Interviewer: The target is the sulfurtransferase TusA from Pseudomonadota: MTEHLLDARGLTCPLPILRARKQLKLLEAGQCLTVLATDPSARRDFPSFCAQTGQRLVEESCDADGVLRFVIEKGA

The starting antibody Fv is: VH: QVQLVQSGAEVAKPGTSVKLSCKASGYTDDDDLMQWVKQRPGQGLEWIGTIDPDDGYTGYAQKFQGKATLTADKSSKTVYMHLSSLASEDSAVYYCARTRIQQDLAFDYWGQGTSVTVSS VL: DIVMTQSHLSMSTSLGDPVSITCKASQDIKNSLAWYQQKPGQSPRRLIYSATSRDIGVPDRFTGSGAGTDFTFTISSVQAEDLAVYYCQQAYGLPITFGGGTKLEIK

Modelled complex:
């Protein structure tokens, strides 16, 4: 399985969302994009983005260093 | 080398609208954002809003909500700004500028500016 | 909104002298700070990005320093063509905001 990763650590709103939007266009339905972020706005922005665009937010977590992780499945 | 070429000066009556354009020529990247900035005579710079020409995403400064509307034509590498309900305070030079979204929101290229004059 | 403050509206200097222009952010913006030069009748031109990096073609007499909230733009030896208004811009987040500008005058 090819892993698709967007490293958006250190980027702030709106850059993580804009870059994720562009990478998801390159994926086929059912493929996943993993996003790493440090901007606290990402906690609100990625769930909203997925809801508005028909993507599925498969996973949301935060590690011990405060790095947010989102796994987004490309919708149809 | 990127160049941003803006449309010509506008003279308009109060209460009307204008549509300004900004066309990118030369190399462009799929991750570019276009910004719009207002500068009244003898005044500083005010950010109006941003547009992603690839998919039409926009963001606006609160002051310009309802005043400015940004659109894009990806095939012609042109973005547009529509200014509505023109009043004397809308008389200004309007700049477009480019942001590469790989790092931050700084503007690496600026257009030459378009003067808008609102007169009775 | 991140408020960007340039405390001096204008500064006068002599040819060949150094000058420093300051910019303060209302919150930590790390190194996401740009400096622009706007000569009379012209569009702004970026001189410095990421607080300290000179753009291509920018003379080495122009330097930027600082991080976090306090930033400085320095011209080590002012030349006649440096007559302009200088703006800082936070490049950290939306809404994008600029300092009010500092006009450099040559006496």
């Amino acid at each position: 399985m090819t892993e698709h990763l967007l490293d958006a650590r250190g980027l702030t709103c709106p850059l993580p969302i804009l870059r994720a939007r562009k990478q998801l266009k390159l994926l086929e339905a059912g493929q996943c994009l993993t996003v790493l972020a440090t901007d606290p706005s990402a906690r609100r922005d990625f769930p909203s983005f997925c809801a508005q665009t028909g993507q599925r937010l498969v996973e949301e977590s935060c590690d011990a260093d405060g790095v947010l992780r989102f796994v987004i499945e490309k919708g149809a | 080398q990127v160049q941003l070429v803006q449309s010509g000066a506008e003279v308009a009556k109060p209460g009307t609208s204008v549509k300004l354009s900004c066309k990118a020529s030369g190399y462009t990247d799929d991750d570019d954002l276009m910004q719009w900035v207002k500068q009244r005579p003898g005044q500083g710079l005010e950010w109006i809003g941003t547009i992603d020409p690839d998919d039409g995403y926009t963001g606006y400064a609160q002051k310009f909500q309802g005043k400015a509307t940004l659109t894009a034509d990806k095939s012609s590498k042109t973005v547009y700004m529509h200014l509505s309900s023109l009043a004397s305070e809308d008389s200004a030079v309007y700049y477009c500028a480019r942001t590469r979204i790989q790092q931050d929101l700084a503007f690496d290229y600026w257009g030459q500016g378009t003067s808008v004059t609102v007169s009775s | 909104d991140i408020v960007m403050t340039q405390s001096h509206l204008s500064m006068s200097t002599s040819l060949g002298d150094p000058v420093s222009i300051t910019c303060k952010a209302s919150q930590d913006i790390k190194n996401s700070l740009a400096w622009y030069q706007q000569k009379p009748g012209q569009s702004p031109r970026r001189l410095i990005y990421s607080a300290t990096s000179r753009d291509i073609g920018v003379p080495d007499r122009f330097t930027g320093s600082g991080a976090g909230t306090d930033f400085t733009f320095t011209i080590s030896s002012v030349q006649a063509e440096d007559l302009a208004v200088y703006y800082c811009q936070q490049a950290y987040g939306l809404p994008i905001t600029f300092g009010g500008g500092t006009k450099l005058e040559i006496k």

Designer: All structures and outcomes here are model predictions, so experiments might show different effects on binding.

Interviewer: Numbering sequentially along each chain, what does heavy-chain L105F do?

Designer: It scores below the parent, our starting design. The leucine, in CDR-H3, rests against target P14 and L15. The mutant cannot be placed reliably, so contacts offer no explanation.

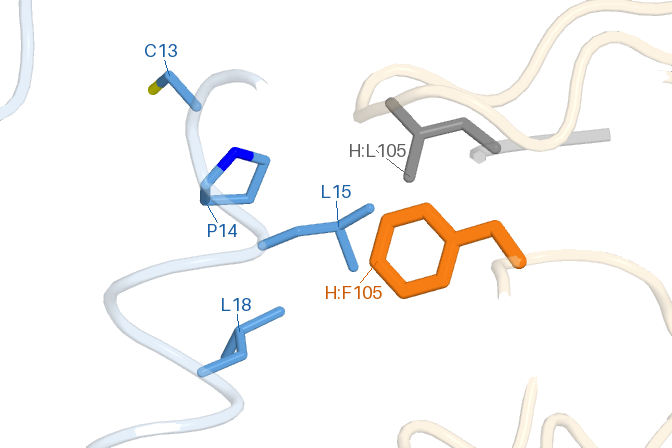
Heavy-chain L105F near target P14 and L15, with the old side chain gray, the new one orange and target residues blue. Only one of the repeated predictions is pictured each time, with dashes for its possible hydrogen bonds; some don't hold up in repeat predictions, and the text doesn't count them.

Interviewer: What about heavy-chain D52V with light-chain Y92V?

Designer: It scores about level, and the parent stays. Heavy-chain 52, in CDR-H2, trades a salt bridge with target K22 for contact with R21. Light-chain 92, in CDR-L3, loses its backbone hydrogen bond to target T12. The antibody repositions, and new salt bridges from heavy-chain D31 and D54 may compensate.

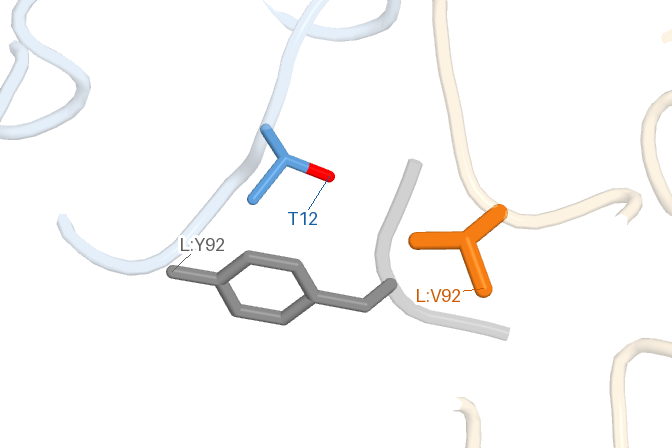
Light-chain Y92V beside target T12.

Interviewer: And heavy-chain D52H with light-chain K30R?

Designer: This mutant is expected to be a much stronger binder and becomes the parent. Histidine gives up the bridge to target K22 and lies against L18, where a ring may suit the nonpolar surface. The arginine, in CDR-L1, grazes target R9 and G10, whereas lysine had no stable contact. The binding position also moves, so neither swap earns sole credit.

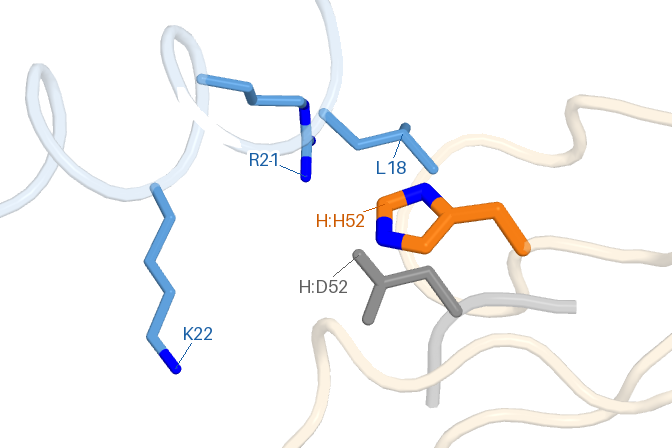
Heavy-chain D52H with target L18, R21 and K22.

Interviewer: How do heavy-chain L33F and H52M fare?

Designer: They score far below the parent. Both original residues touch target L18, and the mutant has no dependable placement. Reshaping both may spoil the fit around that leucine.

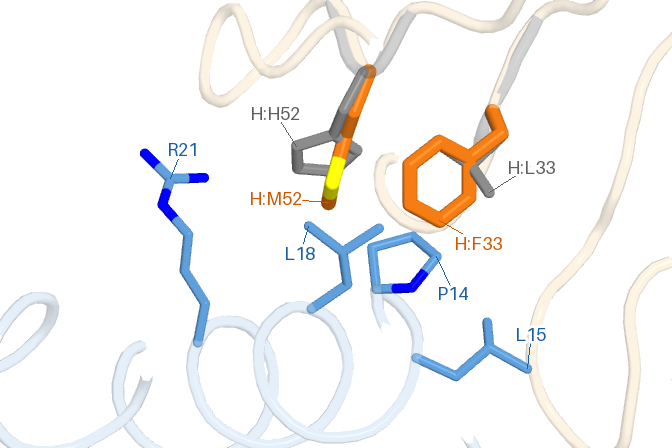
Heavy-chain L33F and H52M, overlaid on the parent's pose, near target L18.

Interviewer: What happens with heavy-chain D31Y and Y57E?

Designer: The mutant is far inferior by the score. Heavy-chain D31, in CDR-H1, bridges to target R21 and K25, while heavy-chain Y57 meets target P14. Losing charge pairing and a nonpolar contact could hurt, but the new arrangement is too uncertain to tell.

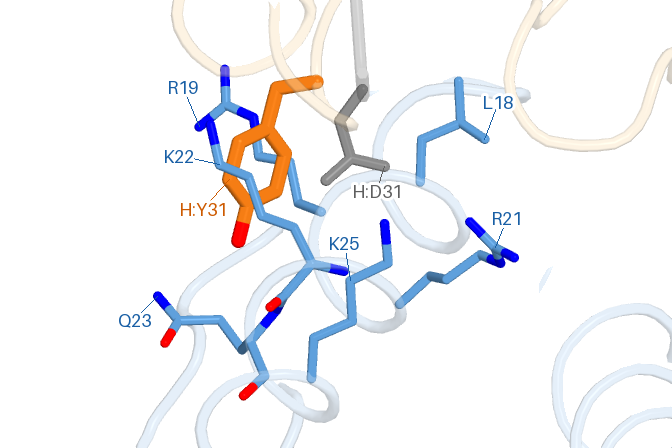
Heavy-chain D31Y, overlaid on the parent's pose, near target R21, K22 and K25.

Interviewer: And heavy-chain Q103G with L105Y?

Designer: That scores above the parent, and both swaps carry forward. Glycine keeps the backbone hydrogen bond to target R19. Where leucine touched target L15, tyrosine covers P14 too and hydrogen-bonds to the backbone of T12 and C13. A ring with a polar tip plausibly suits this spot, though the glycine may contribute.

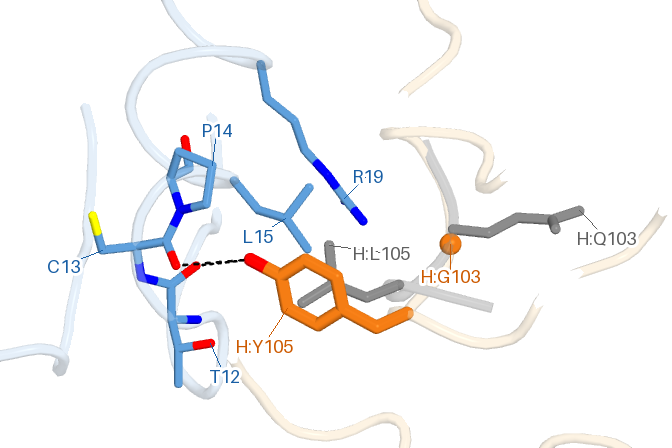
Heavy-chain L105Y and Q103G with target T12 through L15 and R19.

Interviewer: What does light-chain G93K do?

Designer: It is expected to be a stronger binder, so it is kept. Glycine only brushes target T12, while lysine settles against it. That added contact apparently outweighs heavy-chain R100 now approaching the like-charged target K22.

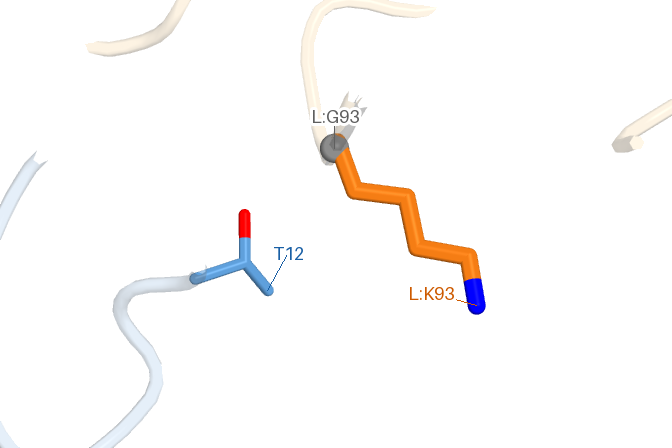
Light-chain G93K beside target T12.

Interviewer: How about heavy-chain Q102M and G103I?

Designer: The score falls far below the parent's. Both original residues make backbone hydrogen bonds to target R19. Branched isoleucine might distort this stretch of CDR-H3, but no trustworthy complex emerges to confirm that.

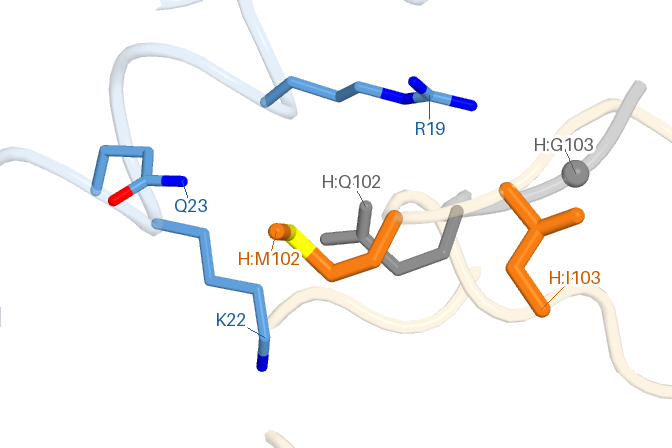
Heavy-chain Q102M and G103I near target R19, K22 and Q23.

Interviewer: And heavy-chain D55S with Q102E?

Designer: This one is superior by the score and becomes the parent. Glutamate retains the backbone bond to target R19 and adds a salt bridge with K22, a natural match for this basic helix. Serine touches target R21 as aspartate did, and heavy-chain D54 gains a backbone hydrogen bond to that arginine. Either swap could be responsible.

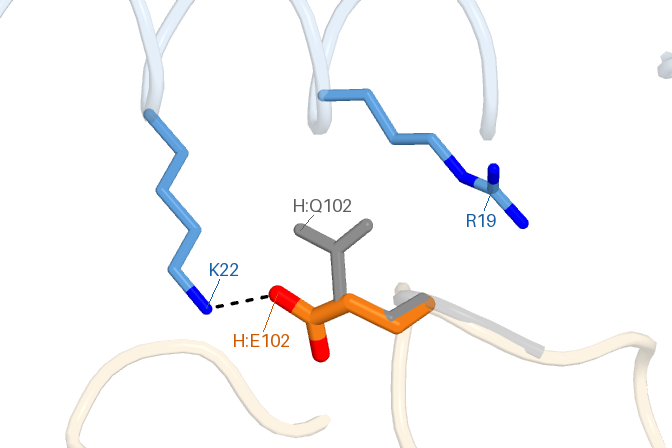
Heavy-chain Q102E with target R19 and K22.

Interviewer: What comes of heavy-chain D29S and Y105F?

Designer: A much weaker binder is expected. Serine drops the salt bridge that aspartate makes with target K22. Phenylalanine keeps target L15 but loses P14 and the bonds to T12 and C13, and the antibody sits differently. This mutant cannot separate those losses.

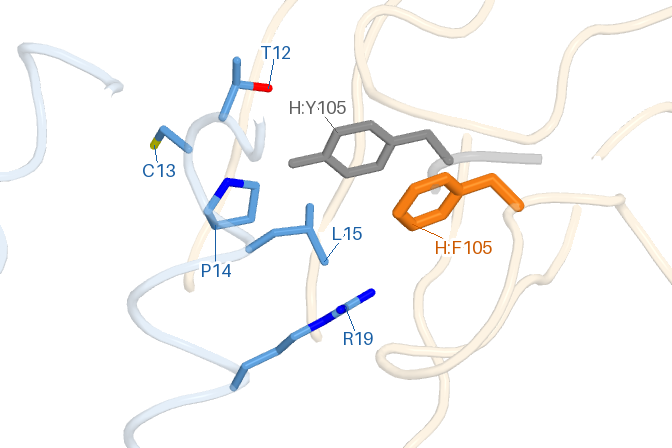
Heavy-chain Y105F with target T12 through L15 and R19.

Interviewer: What about heavy-chain H52L with Y105L?

Designer: It scores far below the parent. Leucine at heavy-chain 52 still meets target L18, but at 105 it keeps only target L15. New salt bridges from heavy-chain D31 apparently cannot make up the difference.

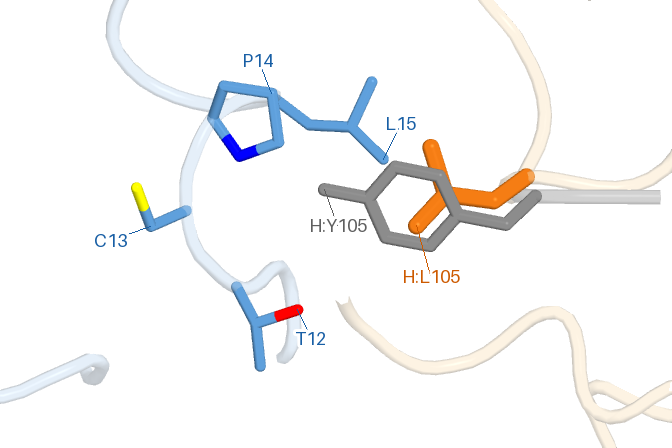
Heavy-chain Y105L with target T12 through L15.

Interviewer: And heavy-chain Y105F alone?

Designer: By the score, it is far inferior. Removing just the hydroxyl costs the bonds to the target's T12 and C13 backbone. The antibody moves, and heavy-chain D29 loses target K22 even without being swapped. This suggests the hydroxyl anchors the wider interface.

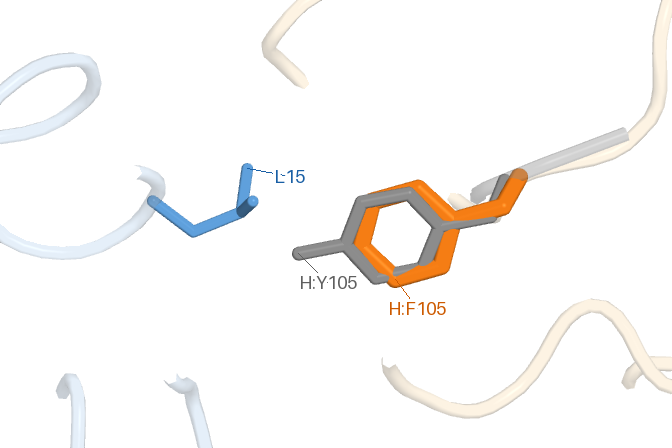
Heavy-chain Y105F near target L15, with the parent overlaid on the mutant's pose.

Interviewer: How does heavy-chain Y105M with light-chain K93I do?

Designer: It is expected to be a far weaker binder. Methionine retains target L15 but cannot supply tyrosine's hydrogen bonds. Isoleucine leaves target T12 and only skims G10, so both swaps loosen the modelled hold on that loop.

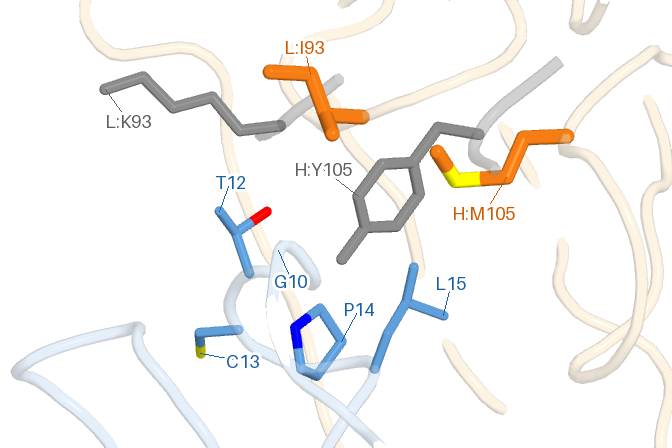
Heavy-chain Y105M and light-chain K93I with target G10 and T12 through L15.

Interviewer: What about heavy-chain S55D and Y105L?

Designer: The pair scores below the parent. Aspartate touches target R21 just as serine does, though heavy-chain D54 loses its backbone bond there. Leucine again keeps only target L15, which fits a need for the hydroxyl.

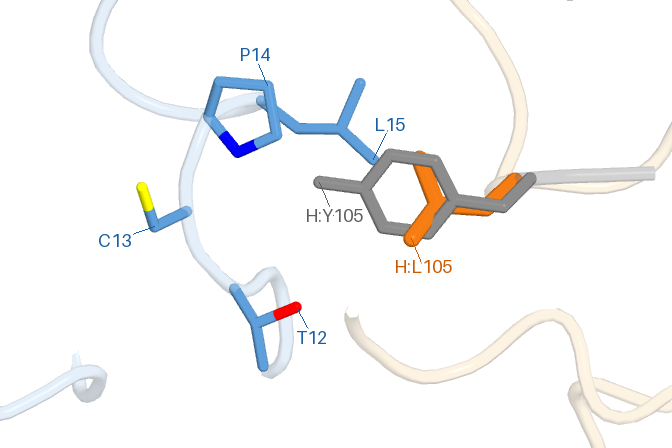
Heavy-chain Y105L beside target T12, C13, P14 and L15.

Interviewer: And heavy-chain D31Q with Y105V?

Designer: That mutant is far inferior by the score. Glutamine preserves the contact with target K22, but short valine hardly reaches L15 and the antibody reorients. Losing tyrosine seems the likelier cause.

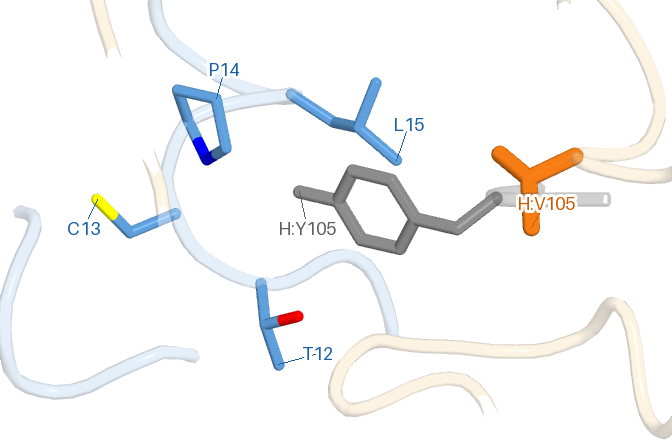
Heavy-chain Y105V with target T12 through L15.

Interviewer: What does heavy-chain H52F do?

Designer: It scores far below the parent. Phenylalanine lies against target L18 as histidine does, and the salt bridge to K22 passes from heavy-chain D29 to D31. Such small changes do not explain the drop, though histidine's size or polarity may matter.

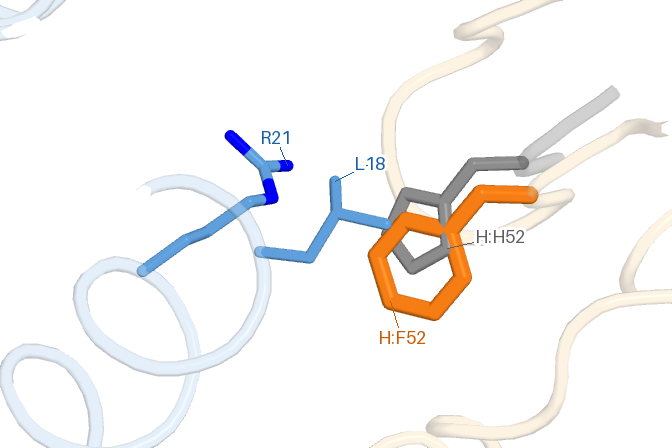
Heavy-chain H52F with target L18 and R21.

Interviewer: How about heavy-chain D31W and G103Y?

Designer: Expect a weaker binder. Tryptophan loses aspartate's contact with target K22, and tyrosine just grazes L15. The backbone bonds from heavy-chain 103 and I101 to target R19 both disappear, perhaps because the loop needs glycine's flexibility.

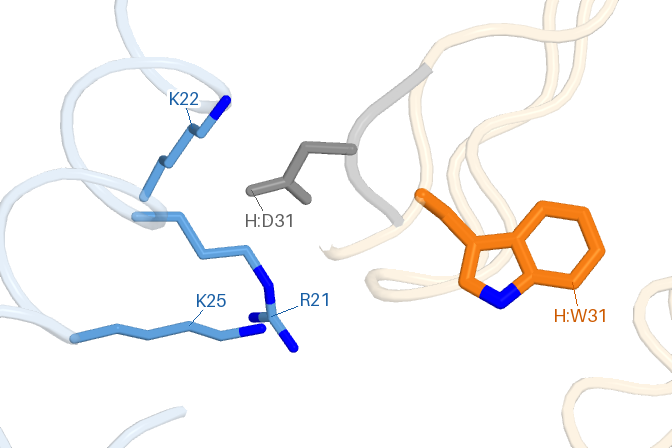
Heavy-chain D31W near target R21, K22 and K25.

Interviewer: And heavy-chain Y57E with light-chain Y92M?

Designer: It scores far below the parent. Glutamate leaves target P14 for L18 and a salt bridge with R21, while methionine loses tyrosine's contact and backbone bond with T12. The antibody shifts and heavy-chain D54 lets go of target R21, so the new bridge may merely replace an old one.

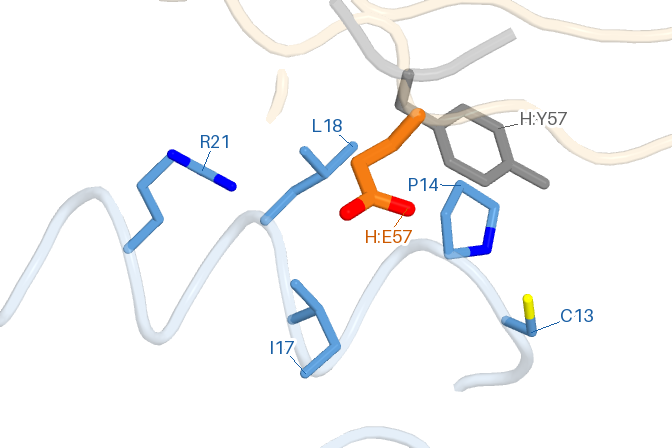
Heavy-chain Y57E with target P14, L18 and R21.

Interviewer: Which design comes out best overall?

Designer: The one carrying heavy-chain D52H, D55S, Q102E, Q103G and L105Y, with light-chain K30R and G93K. It scores far above the start, with a confidently predicted interface.

Its sequence is: VH: QVQLVQSGAEVAKPGTSVKLSCKASGYTDDDDLMQWVKQRPGQGLEWIGTIHPDSGYTGYAQKFQGKATLTADKSSKTVYMHLSSLASEDSAVYYCARTRIEGDYAFDYWGQGTSVTVSS VL: DIVMTQSHLSMSTSLGDPVSITCKASQDIRNSLAWYQQKPGQSPRRLIYSATSRDIGVPDRFTGSGAGTDFTFTISSVQAEDLAVYYCQQAYKLPITFGGGTKLEIK

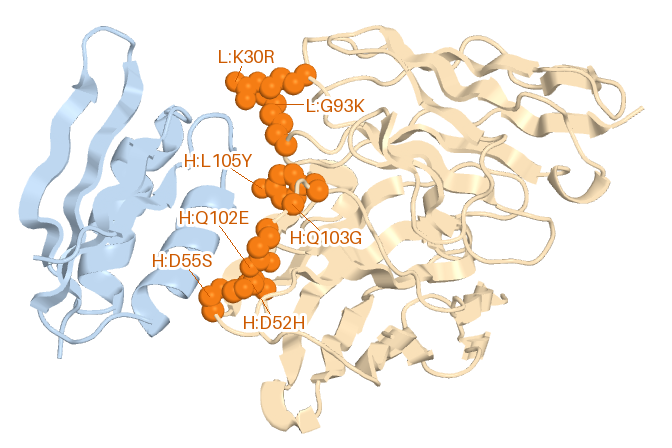
The final complex, with the target pale blue, the binder pale orange and side chains that differ from the start as orange spheres.

Interviewer: So what does this target want from a binder?

Designer: The predictions favor tyrosine at heavy-chain 105, covering target P14 and L15 while its hydroxyl bonds to the T12 and C13 backbone. Light-chain Y92 and K93 flank target T12, and heavy-chain Y57 and light-chain L94 supply nonpolar surface for target P14. Around target L18, they favor histidine at heavy-chain 52, alongside heavy-chain L33 and I101.

For the target's basic R21, K22 and K25, they favor acidic residues at heavy-chain 29, 54 and 102. Heavy-chain 101 to 103 should keep their backbone bonds to target R19.

They disfavor a purely nonpolar side chain at heavy-chain 105, phenylalanine at 52 and, less certainly because those swaps come paired, bulky residues at 31 and 103. Extra salt bridges do not appear to repay losing the hold on the target's T12 loop.